Designing a minibinder for a Penicillium translationally-controlled tumor protein homolog

Target sequence: MIIYEDILSGDEILSDTFKITPAKDCPILWETDCRKYLKKKNEDFELAGANPSAEEAGEEGGDDEAVMVHDIEDQFRLVWLKTEEGLKPSKDAFKSHLKSYLKKLMKKLEETGASAESIAEFKSNAPAAMKKIIANYDNYDVLMGASMDGDAMHVLIDFRDDGVTPYATVWKHGFKEVKV

Starting binder sequence: GLTAQQVRNLLRYGLKMKFLAKDGKAEEAAEKIIEKAKEAFKKLGLSYKDFYREEIPRIKKEIKEDYPGEEDKEDREALRKKIRFLERKLKRAQ

Predicted starting complex, target first:
Amino acid sequence: MIIYEDILSGDEILSDTFKITPAKDCPILWETDCRKYLKKKNEDFELAGANPSAEEAGEEGGDDEAVMVHDIEDQFRLVWLKTEEGLKPSKDAFKSHLKSYLKKLMKKLEETGASAESIAEFKSNAPAAMKKIIANYDNYDVLMGASMDGDAMHVLIDFRDDGVTPYATVWKHGFKEVKV
Amino acid sequence: GLTAQQVRNLLRYGLKMKFLAKDGKAEEAAEKIIEKAKEAFKKLGLSYKDFYREEIPRIKKEIKEDYPGEEDKEDREALRKKIRFLERKLKRAQ
Repeated sequence: MIIYEDILSGDEILSDTFKITPAKDCPILWETDCRKYLKKKNEDFELAGANPSAEEAGEEGGDDEAVMVHDIEDQFRLVWLKTEEGLKPSKDAFKSHLKSYLKKLMKKLEETGASAESIAEFKSNAPAAMKKIIANYDNYDVLMGASMDGDAMHVLIDFRDDGVTPYATVWKHGFKEVKV
Repeated sequence: GLTAQQVRNLLRYGLKMKFLAKDGKAEEAAEKIIEKAKEAFKKLGLSYKDFYREEIPRIKKEIKEDYPGEEDKEDREALRKKIRFLERKLKRAQ
């Protein structure tokens, strides 16, 4: 089993248990369909610790009822930047973040000795990937890794064309592979 | 609940968004994030002095590495203002 760790934060973001495919016409963005399910607050420690921000949805701390979570969010303890709480960055702020993130990512690829082919793929496709994300930004929900490092990868969730299947978008080159 | 590392990262995020904000709506959104982080600082008893002390050199490095070009001048100066803000906070907290 391979865990995909964010190369900037070290957060676990994804694994090869998810079906990962490249985004249409954008090979440096990876996509995976998500599944939603109900999670009870008092399940085992892995499930109970997966959604720290879900408890902030209600001032009273919520009910004993289950909450809807996405599988990637739950398994990797991703933190949802809730729009109703004012945590989702504006489009302009996110554009600034992406510019900084892509610079850090390019530098990390060079420092870790990524292949010339990998670097060329990232470099030649980065402008189009950024444009694609920004053009669709209003439709994304934005998540951070468990550490909540705002300078690292943000996981973007949207719906497939069927309007009901959620999927996550992540950066192919933003990962370190960890065999477990 | 949030861990100490998550809370520090949240304050870092909010402050960065505030100083890079281009309009009042973006600044207002950043202030909400900062207020949530400050509430968590109080709950966990975290040290603002330690945060300021650690954050200042981190931002100086960030400016050199991620904001070196002419196109970055406005953002670079905004982050220098963040450094001066944190330096004042650290000095007065002594």

The target is the translationally-controlled tumor protein homolog from Penicillium, and the binder has 94 residues and four helices. The site includes two target loop regions, one around Glu85 and Leu87 and one running from Ala146 to Asp151, beside a target helix bearing Ser100, Lys103 and Lys104. All structures and binding outcomes here are computational estimates, and none has been measured.

Every mutation is made in the binder. Each design is built from, and compared with, the working design, meaning the best one so far.

Design 1. Problem: What would you expect Arg8Tyr with Ile59Leu to do to binding strength, if anything? Solution: Probably nothing, according to the prediction. Neither position makes lasting contact with the target before or after, which may explain the tie. Binder Lys32 gains a contact with target Gly86, to no evident benefit. The starting binder remains the working design.

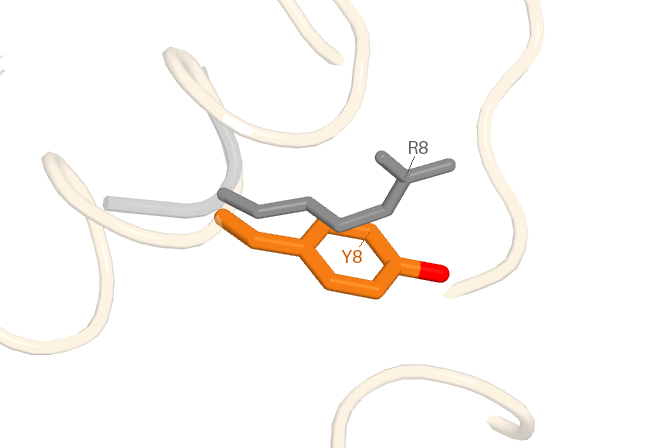
Arg8Tyr, with the old side chain gray and the new one orange; target residues, blue in close-ups, are too distant to appear here. Only one of the repeated predictions is pictured each time, with dashes for its possible hydrogen bonds; the text goes by what most predictions agree on, which may be fewer bonds.

Design 2. Problem: Do Gln6Ile and Asp66Ser bring about stronger binding than the working design has? Solution: No, predicted binding weakens greatly. Binder Gln6 normally hydrogen-bonds to the backbone of target Ala146 and rests against target Ser147 and Met148. Binder Asp66 makes a backbone hydrogen bond to target Lys103 and a salt bridge with target Lys104. The mutant cannot be placed reliably on the target, so its contacts are unknown and neither mutation can be singled out. Both are dropped.

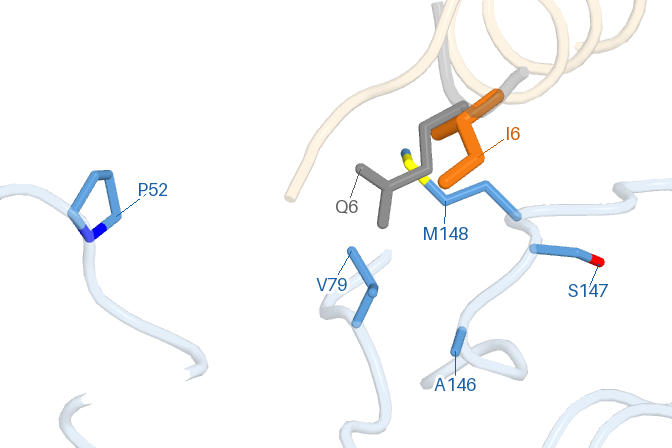
Gln6Ile, with target Pro52, Val79, Ala146, Ser147 and Met148.

Design 3. Problem: Evaluate Asn9Ser: better binder, worse binder, or equivalent? Solution: A worse binder, as modelled. Serine preserves the hydrogen bond to the backbone of target Ser147 and the contact with target Met148, but loses asparagine's contact with target Asp149. The shorter side chain probably covers too little of this loop. Asn9 stays.

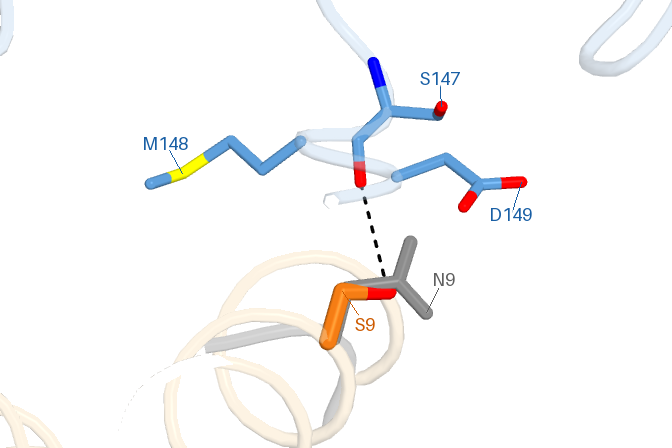
Asn9Ser, with target Ser147, Met148 and Asp149.

Design 4. Problem: Which direction does affinity move with Asp66Ile? Solution: Predicted affinity moves upward. This position in the binder's third helix gives up its salt bridge with target Lys104, keeps its backbone hydrogen bond to target Lys103, and now lies against both lysines. Binder Glu62 also settles against target Lys104. Lysine has a long hydrocarbon stem, and covering these stems may be worth more than the lost charge pair. Ile66 enters the working design.

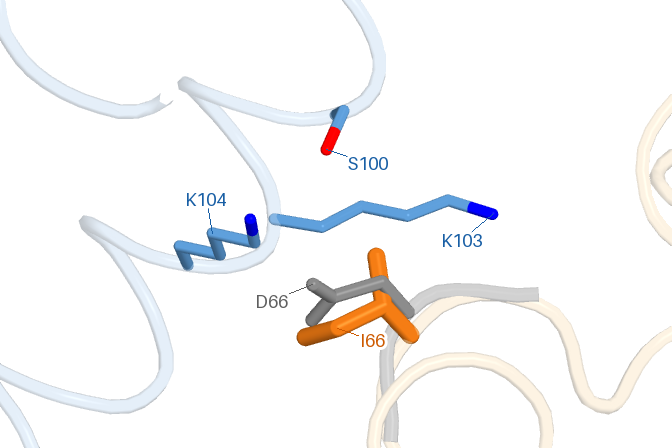
Asp66Ile, with target Ser100, Lys103 and Lys104.

Design 5. Problem: Can you tell whether Arg92Glu makes this a weaker binder? Solution: Not weaker, just equivalent in the prediction. The charge reversal falls in the binder's fourth helix, where neither side chain engages the target. Contacts change elsewhere, including a new hydrogen bond from binder Tyr13 to the backbone of target Leu87, without net gain. The mutation is not kept.

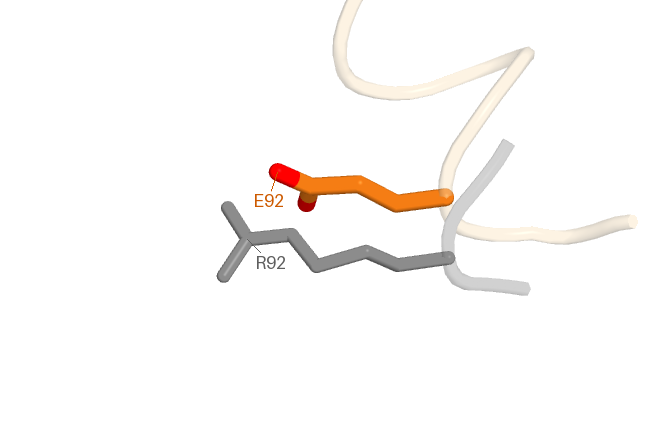
Arg92Glu, with no target residue near enough to draw.

Design 6. Problem: What would you expect Asn9Tyr with Arg58Tyr to do to binding strength? Solution: They are predicted to weaken it greatly. Binder Tyr9 still meets target Ser147, Met148 and Asp149, but lacks asparagine's hydrogen bond to the backbone. At binder position 58, a salt bridge with target Asp151 gives way to hydrogen bonds with that residue and target Lys104. Either lost interaction could be responsible, and both mutations are discarded.

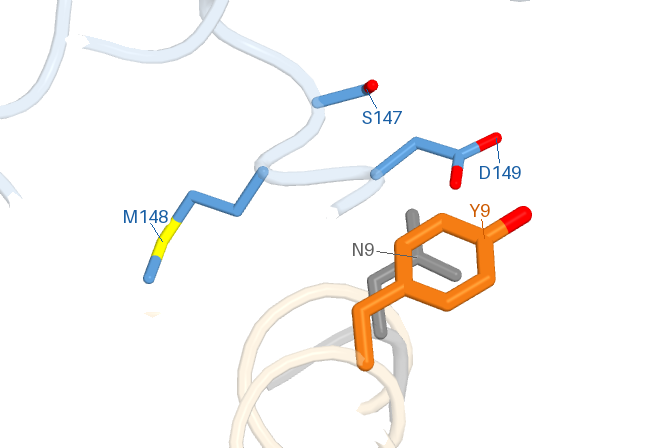
Asn9Tyr, with target Ser147, Met148 and Asp149.

Design 7. Problem: Do Leu2Asp, Asn9Glu and Leu10Trp bring about stronger binding? Solution: No, computed binding is far weaker. All three positions lose touch with target Met148. Binder Glu9 turns to target Met144 and the backbone of target Gly150, while the bulky Trp10 lies on target Leu81, Lys82 and Thr83. The binder shifts, and its Gln6 loses the hydrogen bond to target Ala146. Together the mutations seem to spoil the fit around this loop, and none is kept.

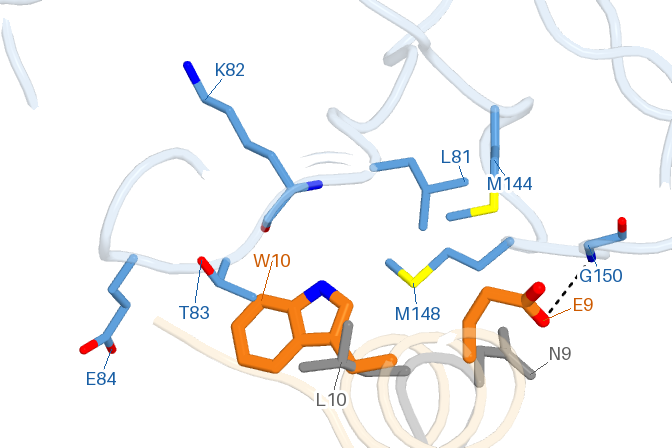
Asn9Glu and Leu10Trp, with the old binder overlaid on the new pose and target residues including Leu81, Thr83, Met144, Met148 and Gly150.

Design 8. Problem: Evaluate Gln6Arg, Leu20Arg and Glu71Gln together: better, worse, or equivalent? Solution: Equivalent in predicted binding. Binder Arg6 reproduces glutamine's contacts, including the hydrogen bond to the backbone of target Ala146. Binder Arg20 meets target Ser96 more fully than leucine does, while position 71 stays at the fringe. The binder shifts, and contacts gained and lost elsewhere appear to balance. The working design is unchanged.

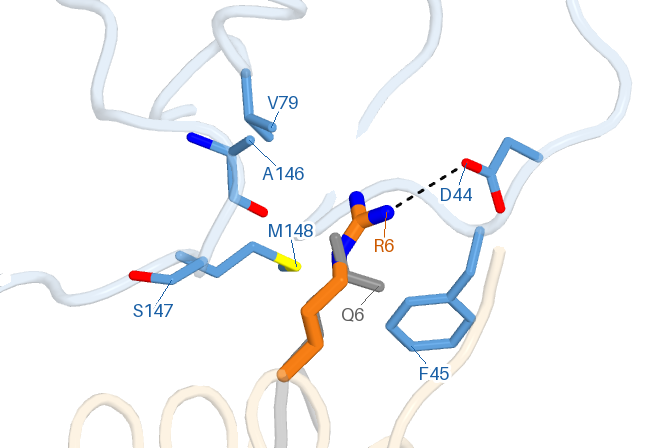
Gln6Arg, with target Asp44, Phe45, Val79, Ala146, Ser147 and Met148.

Design 9. Problem: Which direction does affinity move with Arg12His? Solution: Downward, in the prediction. Binder Arg12 only grazes target Asp151, whereas histidine rests against it and forms a hydrogen bond. Meanwhile, binder Asn9 loses contact with target Met148. That loss may matter, but the contacts do not clearly explain the decline. Arg12 stays.

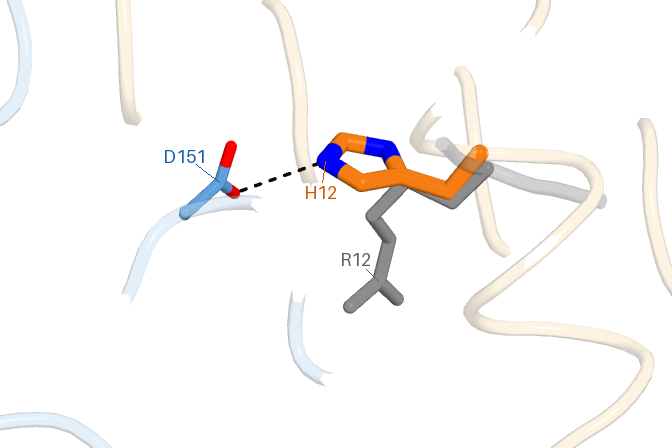
Arg12His, with target Asp151.

Design 10. Problem: Can you tell whether Gln5Glu makes this a weaker binder? Solution: Not weaker; the modelled binding is equivalent. Both side chains merely brush target Ser147 from the binder's first helix, so the added charge probably has little to act on. Gln5 stays.

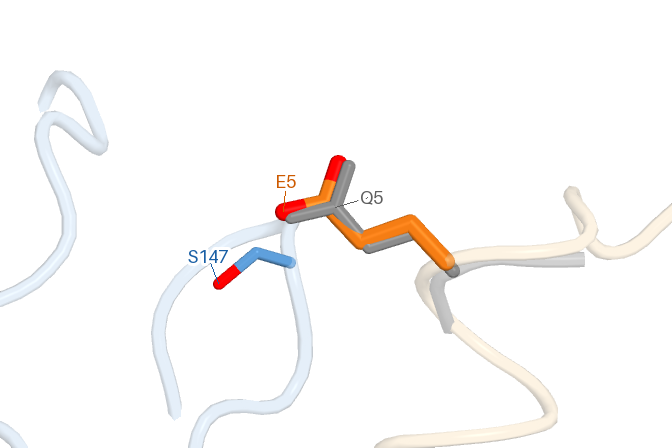
Gln5Glu, with target Ser147.

Design 11. Problem: What would you expect Gly1His to do to binding strength, if anything? Solution: Probably nothing, as computed. The binder's first residue has no persistent contact with the target in either form, so the added ring appears to go unused. Gly1 stays.

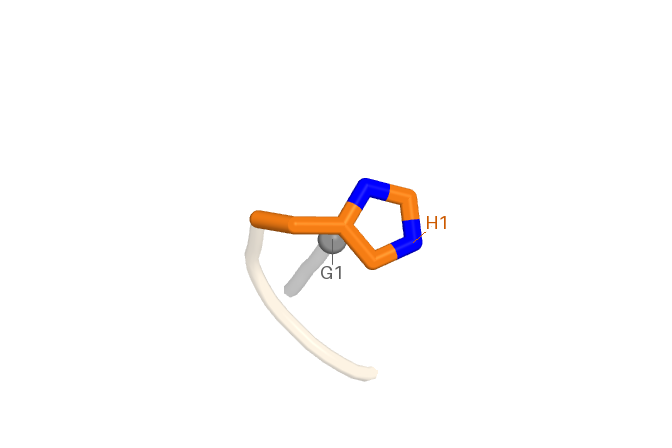
Gly1His, with the old binder overlaid on the new pose and no target residue near enough to draw.

Design 12. Problem: Do Lys36Gly and Tyr67Phe bring about stronger binding? Solution: Yes, much stronger binding is predicted. Binder position 36 surrenders its salt bridge with target Glu85 and its contact with target Leu87. In a binder loop, Phe67 replaces tyrosine's hydrogen bond to target Ser100 with ring contacts against target Ser100 and Lys103. Elsewhere, binder Lys16 gains a hydrogen bond to target His97 and is no longer near the like charge of target Lys104. Better ring packing and less repulsion may both help, though this design alone cannot divide the credit. Both mutations enter the working design.

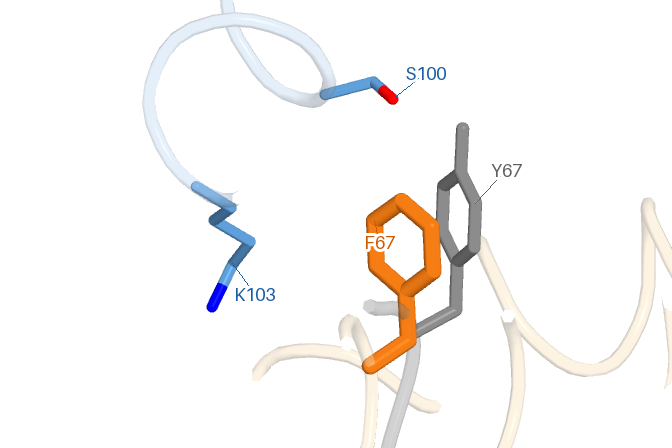
Tyr67Phe, with target Ser100 and Lys103.

Design 13. Problem: Evaluate Phe67Tyr: better binder, worse binder, or equivalent? Solution: A far worse binder, by prediction. The restored hydroxyl bonds to target Ser100, but the ring loses its packing against target Ser100 and Lys103, and binder Lys16 again approaches target Lys104. This reversal isolates position 67 and suggests that, in this setting, the packed ring is worth more than the hydrogen bond. Phe67 stays.

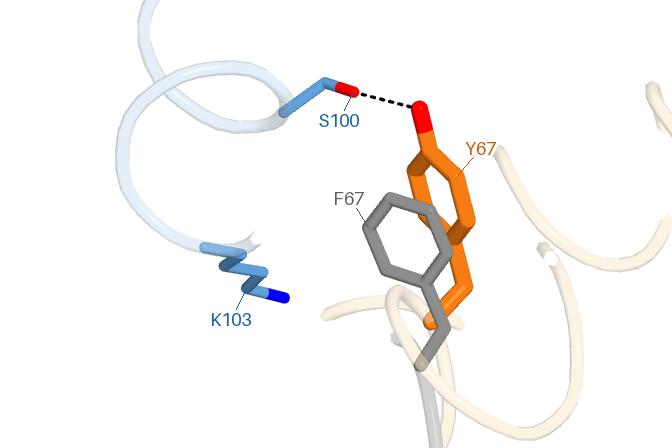
Phe67Tyr, with target Ser100 and Lys103.

Design 14. Problem: Which direction does affinity move with Ile66Tyr, Phe67Tyr and Glu71Asp? Solution: Predicted affinity moves sharply downward. Binder Tyr66 still lies against target Lys103, Lys104 and Lys107, but Tyr67 only skims target Ser100 and Lys103. The shorter Asp71 loses glutamate's salt bridge with target Lys103, and the binder shifts. Phe67Tyr is costly by itself, so the share of the other two is uncertain. None is kept.

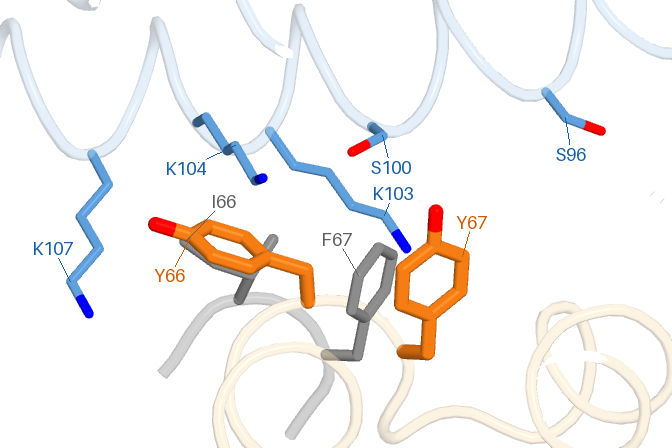
Ile66Tyr and Phe67Tyr, with target Ser96, Ser100, Lys103, Lys104 and Lys107.

Design 15. Problem: Can you tell whether Tyr13His with Leu20Val makes this a weaker binder? Solution: Yes, it is predicted to be weaker. Binder Tyr13 hydrogen-bonds to the backbone of target Leu87 and touches target Met144, whereas histidine meets only target Leu81. Binder Val20 retains leucine's contact with target Ala93 but not with target Ser96. Both replacements are smaller, so lost reach is a plausible cause, although the salt bridge between binder Arg58 and target Asp151 also disappears. Both are dropped.

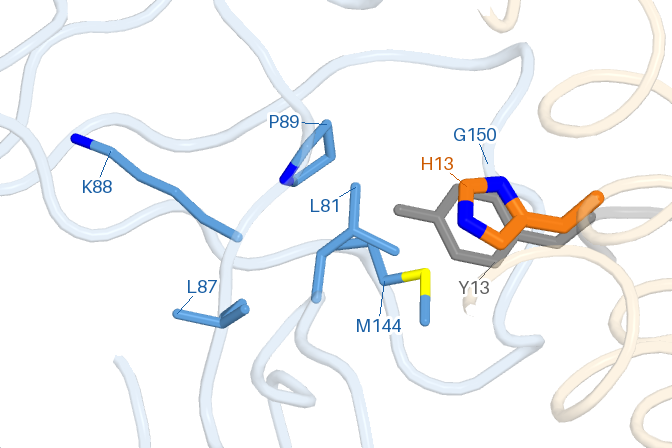
Tyr13His, with target Leu81, Leu87, Lys88, Pro89, Met144 and Gly150.

Design 16. Problem: What would you expect Gly36Lys to do to binding strength, if anything? Solution: Probably nothing, according to the prediction. Lysine restores the salt bridge with target Glu85, which glycine cannot make, but the pair seems to add little, perhaps because water competes for both charges. This supports Phe67 as the source of the gain in design 12. Gly36 stays.

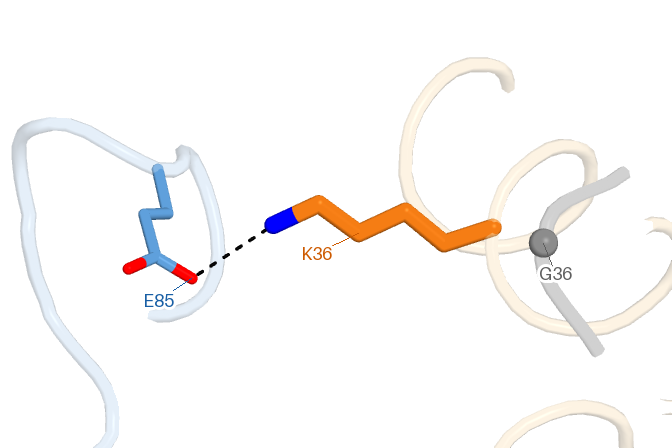
Gly36Lys, with target Glu85.

Design 17. Problem: Do Val7Ala, Ala30Ile and Phe67Tyr bring about stronger binding? Solution: Yes, stronger binding is predicted. Binder position 7 remains out of contact, while Ile30 in the second helix reaches target Pro89, which alanine does not. Binder Tyr67 again trades ring packing for a hydrogen bond to target Ser100. The binder shifts, bringing its Leu2 against target Met148 and moving its Tyr13 from target Leu87 and Met144 to target Leu81 and Pro89. Since Phe67Tyr alone is harmful, one or both companion mutations presumably compensate, perhaps through this new nonpolar packing. All three are kept.

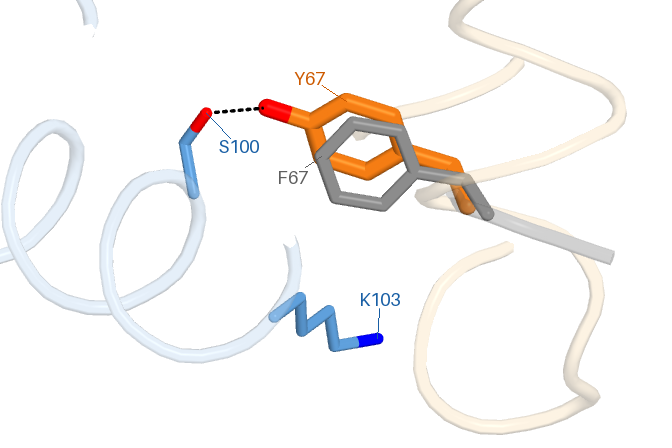
Phe67Tyr, with target Ser100 and Lys103.

Design 17 is the best overall, with far better predicted binding than the start and a confidently modelled interface. It differs from the start by Val7Ala, Ala30Ile, Lys36Gly and Asp66Ile.

Final binder sequence: GLTAQQARNLLRYGLKMKFLAKDGKAEEAIEKIIEGAKEAFKKLGLSYKDFYREEIPRIKKEIKEIYPGEEDKEDREALRKKIRFLERKLKRAQ

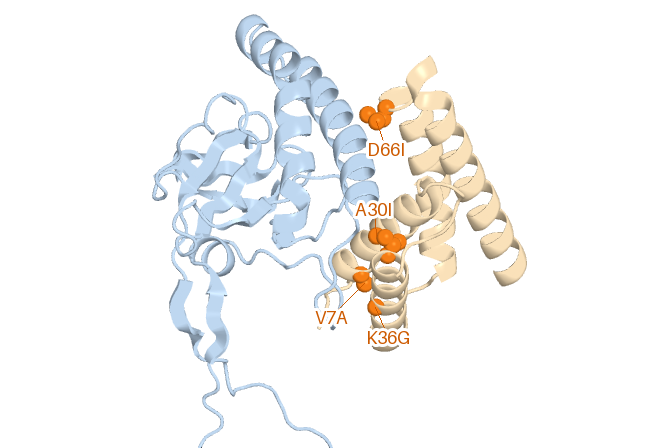
The whole final complex, with the target pale blue, the binder pale orange and side chains that differ from the start as orange spheres.

What does this target want from a binder? Along the target loop around Met148, the predictions favor hydrogen bonds to the backbone combined with close packing. Binder Gln6 and Asn9 supply both, and Leu2 and Leu10 add nonpolar contact. Serine is a poorer choice at binder position 9, and combinations placing tyrosine or glutamate there fare badly. Arginine at position 6 is tolerated in the one combination tried, and arginine is preferred to histidine at position 12.

Around target Pro89, the best model uses the aromatic binder Tyr13 and the aliphatic Ile30, although neither position is tested alone. Shrinking binder positions 13 and 20 together is disfavored.

Against the target's lysine-rich helix, the predictions favor nonpolar isoleucine over aspartate at binder position 66, with binder Glu62, Glu71, Asp72 and Asp75 providing salt bridges nearby. The choice of ring at binder position 67 depends on its setting: phenylalanine is far better in the direct comparison, and restoring tyrosine succeeds only alongside Ala7 and Ile30. The mutations tried at binder positions 1, 5, 8, 36, 59 and 92 make little predicted difference. Avoid judging a mutation by an added hydrogen bond or salt bridge alone, especially when it costs packing against the target.